Edits to a minibinder against a Thermosporothrix MarR family regulator

The target was a DNA-binding MarR family transcriptional regulator from Thermosporothrix, or possibly one domain of it.

Target sequence: MNPRSVDELIHLYHAVLRMMQRPTLQDWLALDITLAQMKMLLLLFHERSLPVSEAAQALGVSAPTASQQIDRLVQAGLVQRIESSLDRRYTLVSLTSAGEQLISNLRQGQKEHVGQWIESLGSDERQQLCMALEVLVRLLTPANDETKQDQ

Starting binder sequence: PDFTKVSVEDKEEFEEYLEEFEEYAEENLGEFPRNLVFEVVFYLLMYVANDLTAEEIKKILRQLMEMLEEEGLAGGEAYRAFKAILEAVEALQ

In silico complex, binder last:
Amino acid sequence: MNPRSVDELIHLYHAVLRMMQRPTLQDWLALDITLAQMKMLLLLFHERSLPVSEAAQALGVSAPTASQQIDRLVQAGLVQRIESSLDRRYTLVSLTSAGEQLISNLRQGQKEHVGQWIESLGSDERQQLCMALEVLVRLLTPANDETKQDQ
Amino acid sequence: PDFTKVSVEDKEEFEEYLEEFEEYAEENLGEFPRNLVFEVVFYLLMYVANDLTAEEIKKILRQLMEMLEEEGLAGGEAYRAFKAILEAVEALQ
């Protein structure tokens, strides 16, 4: 049995990453929302509420661009503008219930795609996958990297 | 190389172009257009690997071009490169 080369393993790793992302990408491409809008929705899902200026900074766009994207999402019923309770001159933005549900559905679909993929494996294949994933977890976990403490 | 002109006979030829474009973007573009180049590289490699259809990658390219337009960057190199890539994908169909 010939061990696989480093290049072959890197190729497989990247192929797995692309294959895992494809179903999520296809799910949002089927929705009538843009990539820019998806990035805003995910930001708001994680941050709960933000001023427009902070949303712009997080996305690396100008405040006018962020405001325009937010206006489109408000019109679509996915985002709402609310007044800050601390300073009424500042407007916060957050997801509506529809916006939260849209993101929750995409996240659940991603989990189901991975789960279906795993459920299709036989017991030997599942064991092999578990062993390979445990190797990756050890490699990517900095639990015992004493050289970082010296720096 | 001139990244605003793309001539490929098959989609696998994109790989060399993308490697060079990514390196150029790291050294020569502002942060926002550079980040969009990294996204083009990721998605176009999915198209090369048959993980995206031509229609899917064209939709993504148009949206990335719109993001550049919204930031006033439609006259820049990234925009023209994305347009050239889109046209090259269309030519391969």

All structures and binding changes described here were computed predictions, not experimental observations.

Trial 1. N50->D/E56->Q was predicted to stabilize the complex with the target. In binder helix 3, E56 had rested against target L29. Q56 kept that contact and added a hydrogen bond to target Q26, plausibly because an amide can donate as well as accept. Loop position 50 had no lasting contact before or after, though its contribution could not be excluded. Both edits were carried forward.

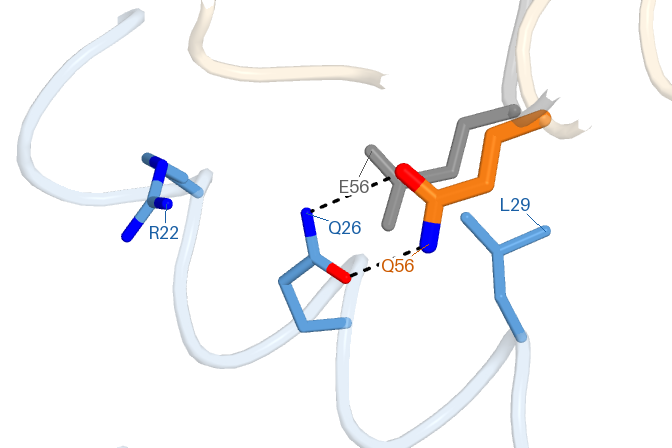
E56->Q near target R22, Q26 and L29, with the old side chain in gray, the new one in orange and target residues in blue. Dashes in these pictures mark polar contacts in a single prediction; the description keeps to bonds found in a majority of the models.

Trial 2. Under E39->A/E71->Y, predicted affinity dropped sharply, and no reliable pose emerged. E39, in binder helix 2, had formed a salt bridge with target K39. E71, in helix 3, had lain against target V61 and S62 while hydrogen-bonding to the S62 backbone and to T65. Alanine could not form the salt bridge, and tyrosine may have been too bulky for the polar site. Neither edit was kept.

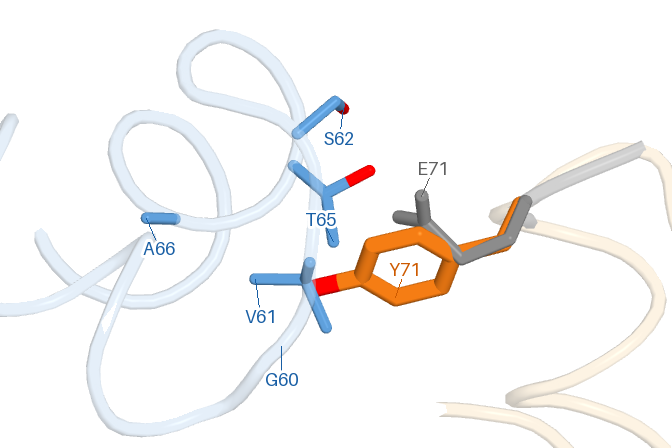
E71->Y laid onto the earlier pose, near target V61, S62 and T65.

Trial 3. Against the target, the I60->V/E71->D variant was predicted to perform far worse than the running best. Its placement was uncertain. Binder I60, in helix 3, had touched target L29, and valine offered slightly less hydrophobic surface. Aspartate retained the charge of binder E71 but may have been too short to reach target S62 and T65. The pair was discarded.

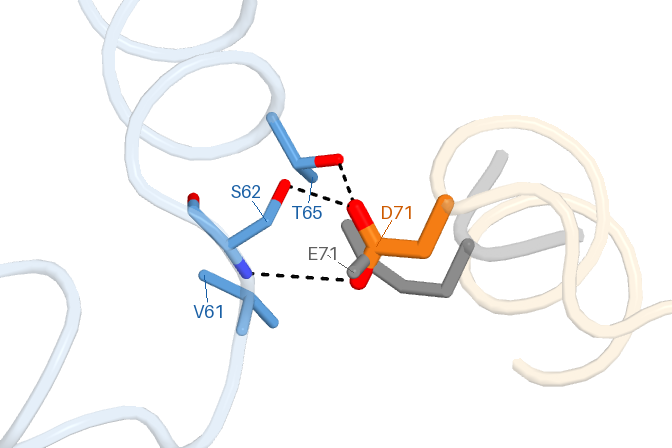
E71->D beside target V61, S62 and T65.

Trial 4. With M46->I/E71->M, the binder was expected to hold the target much less firmly, and it could not be placed with confidence. M46, in binder helix 2, had stretched across target R18, R22 and L25, a surface that shorter, branched isoleucine might cover poorly. Methionine at binder position 71 had roughly the length of glutamate but lacked its strong hydrogen-bond acceptors. Both edits were dropped.

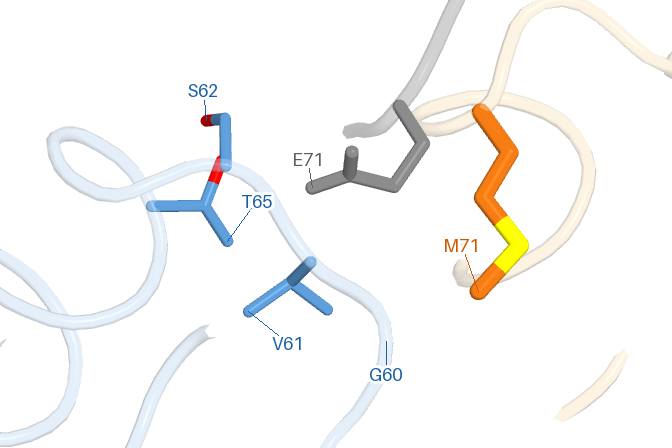
E71->M beside target G60, V61, S62 and T65.

Trial 5. The computed outcome of F42->V/Q56->N was a strongly destabilized complex with no dependable arrangement. F42, in binder helix 2, had leaned on target L17, R18 and Q21, and valine removed much of that bulk. Asparagine kept the amide of binder Q56 on a shorter arm, perhaps out of reach of target Q26. The two effects could not be separated, and the running best stood.

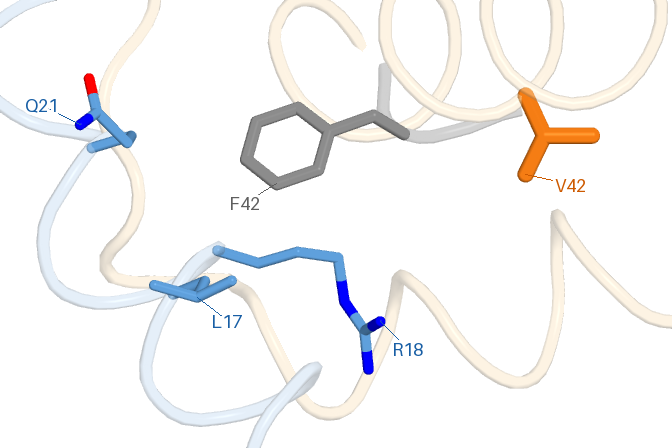
F42->V laid onto the earlier pose, near target L17, R18 and Q21.

Trial 6. Under Q56->N/E71->A, modelled affinity fell steeply, and the binding geometry was unresolved. Alanine stripped binder position 71 of the group that had bonded to target S62 and T65, while the shorter N56 again put the bond to target Q26 at risk. Both edited positions had already featured in large predicted losses, so neither could be singled out. The edits were not retained.

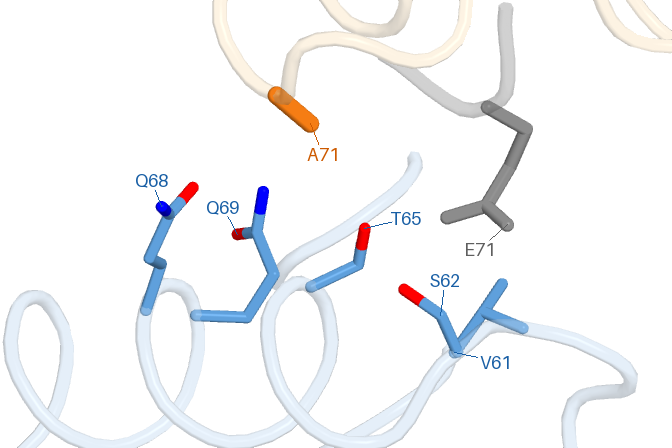
E71->A laid onto the earlier pose, near target V61, S62 and T65.

Trial 7. The M46->Y/Q63->D variant was predicted to perform better against the target than the running best. Binder Y46 preserved the methionine's contacts with target R18, R22 and L25 and added a hydrogen bond to the R18 backbone. In binder helix 3, D63 kept the glutamine's contact with target T34 and its hydrogen bond to the L35 backbone, and now also nestled against L35. Elsewhere, binder K59 gained a hydrogen bond to the target I33 backbone and binder E66 a salt bridge with target R72, while binder F42 lost touch with target Q21. Either edit could have improved the fit, and both were carried forward.

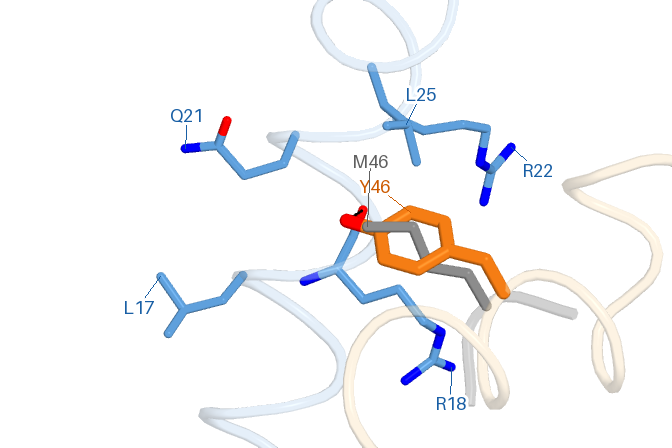
M46->Y among target R18, Q21, R22 and L25.

Trial 8. With D63->L/L64->Y, the binder was predicted to grip the target far less firmly, and no trustworthy pose was found. A leucine side chain at binder position 63 could not hydrogen-bond to the backbone of target L35. Next door, binder L64 had sat against L35, where a larger tyrosine may have caused crowding. Neither edit was adopted.

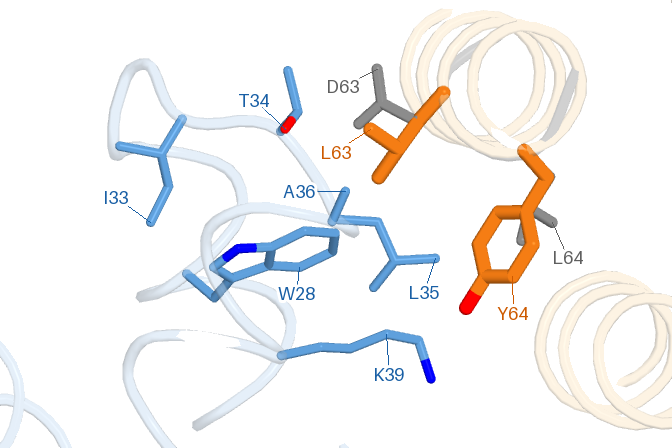
D63->L/L64->Y laid onto the earlier pose, near target T34, L35 and A36.

Trial 9. L45->D/I60->V left the predicted stability of the complex about unchanged. L45, in binder helix 2, had only grazed target R18, and D45 made no persistent contact. Binder I60 had touched target W28 and L29, whereas V60 touched L29 and L35. Binder L52 gained contact with target L29, but binder Y46 lost its bond to the target R18 backbone and binder E71 no longer rested on target T65, though it still bonded to it. The apparent tolerance of valine suggested that E71->D had been the larger problem in trial 3. The running best was retained.

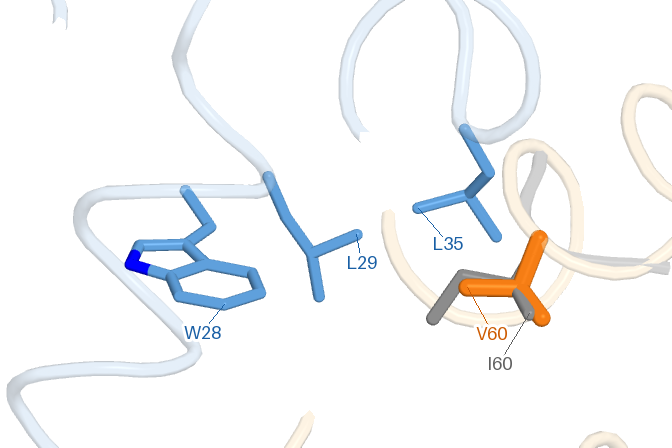
I60->V beside target W28, L29 and L35.

Trial 10. Under L45->T/D63->M, computed affinity declined greatly, leaving the binder's position in doubt. Methionine, like leucine before it, removed the polar group at binder position 63 that could bond to the target L35 backbone. Since binder position 45 was peripheral and had apparently tolerated aspartate, D63->M seemed the likelier cause. Both edits were set aside.

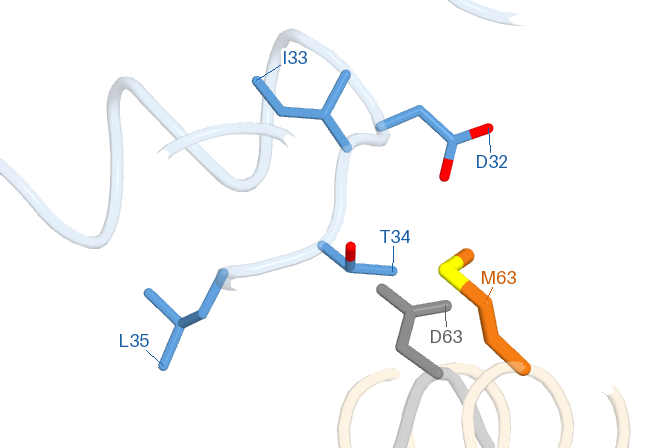
D63->M beside target I33, T34 and L35.

Trial 11. Against the target, the E66->S/E71->L variant was expected to fare much worse than the running best, and it yielded no convincing pose. Serine could not preserve the salt bridge from E66, in binder helix 3, to target R72. Leucine offered a hydrophobic surface for target V61 but could not replace the hydrogen bonds from binder E71 to target S62 and T65. The running best stayed in place.

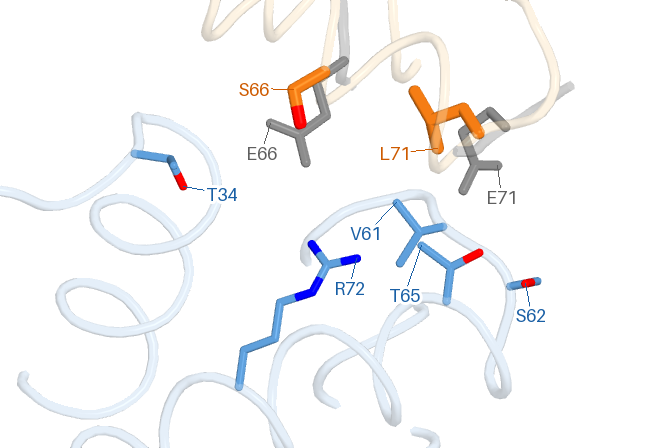
E66->S/E71->L with target V61, S62, T65 and R72.

Trial 12. With E70->Q/E71->Q, the modelled binder held the target much less firmly. At binder position 70, glutamine kept a hydrogen bond to target Q69 and touched T65, but the salt bridge with target R72 and the bond from the binder backbone to T65 disappeared. Binder Q71 gave up the glutamate's contacts with target V61, S62 and T65 and bonded to the L59 backbone instead. Binder F32 also lost contact with target V61. Because the side chains hardly changed in size, the result suggested that at least one of the carboxylates mattered. Neither edit was kept.

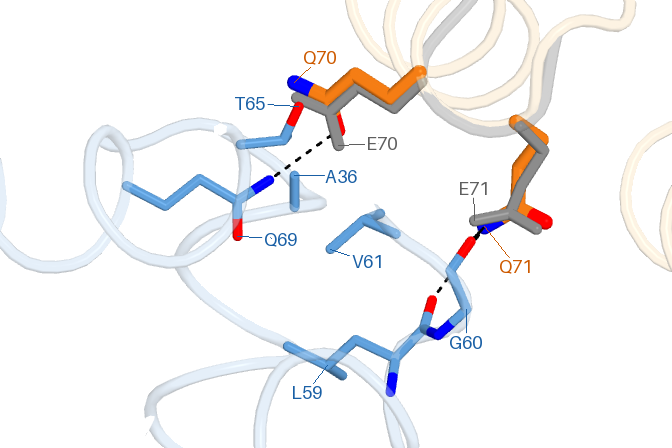
E70->Q/E71->Q with the old binder laid onto the new pose, near target L59, V61, T65 and Q69.

Trial 13. D51->Q/D63->L was predicted to destabilize the complex severely, and the pose was unreliable. D51, in a binder loop, had lain against target R22 and formed a salt bridge with it, while its backbone bonded to target Q26. Neutral glutamine could not maintain the charge pairing. However, D63->L had already accompanied a large predicted loss, so the cost of D51->Q remained unknown. The pair was discarded.

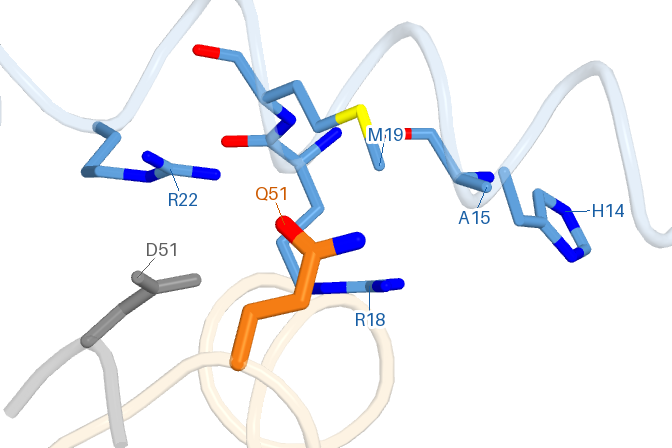
D51->Q laid onto the earlier pose, near target R18, M19 and R22.

Trial 14. Under Y46->T/M67->D, expected affinity fell a long way, with no well-defined complex. Threonine was probably too small to span target R18, R22 and L25 as binder Y46 had. M67, in binder helix 3, had rested on target A36 and K39. Aspartate might in principle have paired with that lysine, but it put a short, charged group in place of a long hydrophobic one. Both edits were dropped.

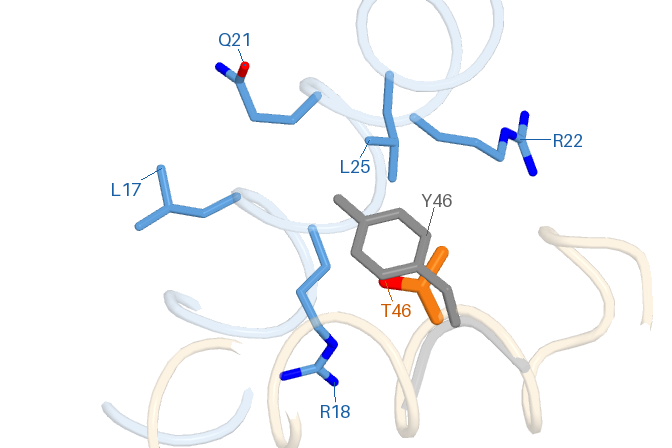
Y46->T among target R18, Q21, R22 and L25.

Trial 15. Against the target, the F32->Y/L45->E variant was computed to outperform the running best. In binder helix 2, F32 had touched target V61, and Y32 extended that contact to G60. Binder E45 only brushed target H14 and R18, although its negative charge may have suited the nearby arginine. Binder M67 also gained contact with target L35. The gain could not be assigned to one edit, and both were carried forward.

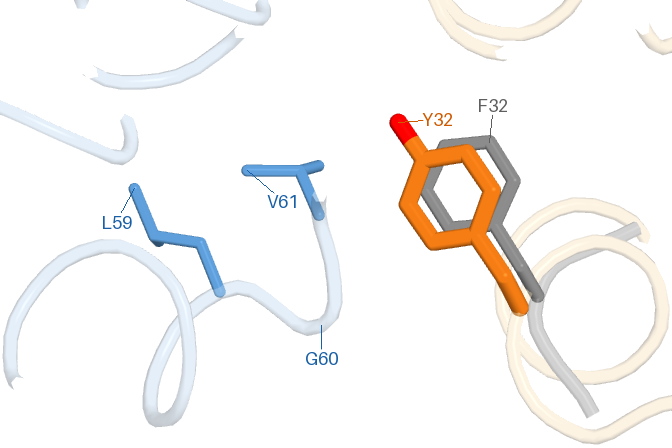
F32->Y beside target L59, G60 and V61.

Trial 16. With E45->R/I60->T, the binder was predicted to hold the target less firmly. Binder R45 lost even the light contacts with target H14 and R18, and may have been repelled by the latter. Binder T60 scarcely reached target L29, against which isoleucine had sat closely. Since similarly sized valine had seemed acceptable, threonine's polarity was a plausible liability. The running best was unchanged.

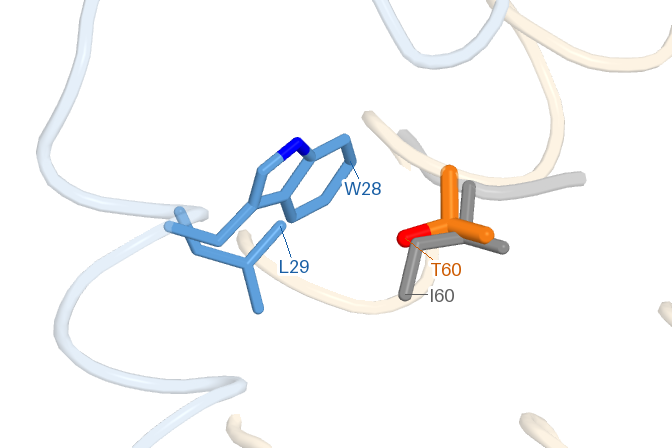
I60->T beside target W28 and L29.

Trial 17. The predicted outcome of L52->V/I60->E was a greatly destabilized complex whose geometry remained uncertain. L52, in a binder loop, had contacted target L25, which shorter valine might not reach. Glutamate at binder position 60 introduced a charge where isoleucine had met hydrophobic target L29, probably a poor match. Neither edit was retained.

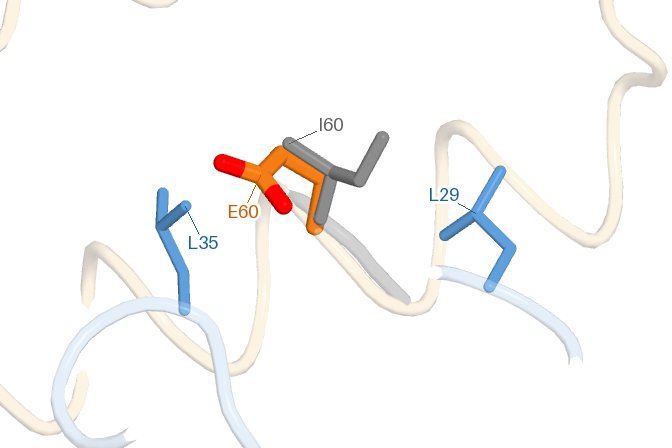
I60->E laid onto the earlier pose, near target L29 and L35.

The best design overall came from trial 15 and carried F32->Y/L45->E/M46->Y/N50->D/E56->Q/Q63->D. It was predicted to bind far better than the starting design, with a confidently modelled interface.

Final binder sequence: PDFTKVSVEDKEEFEEYLEEFEEYAEENLGEYPRNLVFEVVFYLEYYVADDLTAEQIKKILRDLMEMLEEEGLAGGEAYRAFKAILEAVEALQ

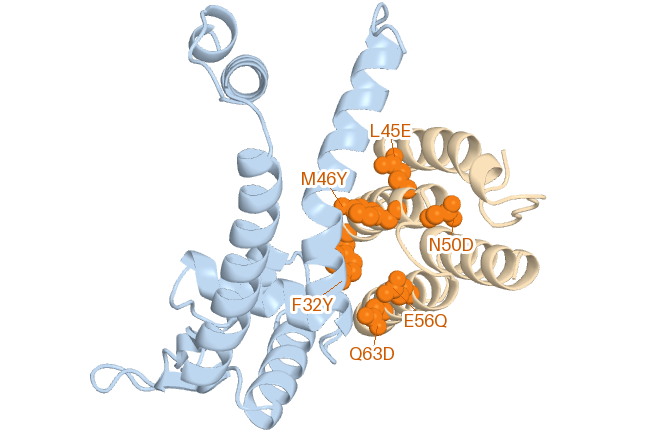
The final complex, with the target in pale blue, the binder in pale orange and side chains that differ from the start as orange spheres.

Because edits always came in pairs, the preferences at single positions were inferences. The predictions favored a hydrophobic core, with binder Y43, L52, I60, L64 and M67 covering target L25, L29, L35 and A36. They also favored tyrosine at binder position 46, across target R18, R22 and L25, and at position 32, against target G60 and V61.

Around that core, the predictions favored polar groups of the right reach. These were binder E71 for target S62 and T65, binder D63 for the target L35 backbone, and binder Q56 for target Q26. Acidic binder residues met the target's positive charges: E39 paired with target K39, D51 with target R18 and R22, and E70 with target R72.

The clearest change to avoid was replacing binder E71, since every substitute tried, even aspartate or glutamine, accompanied a large predicted loss. The predictions also disfavored variants with a hydrophobic residue at binder position 63, a polar or charged one at 60, or a shorter side chain at 46 or 56.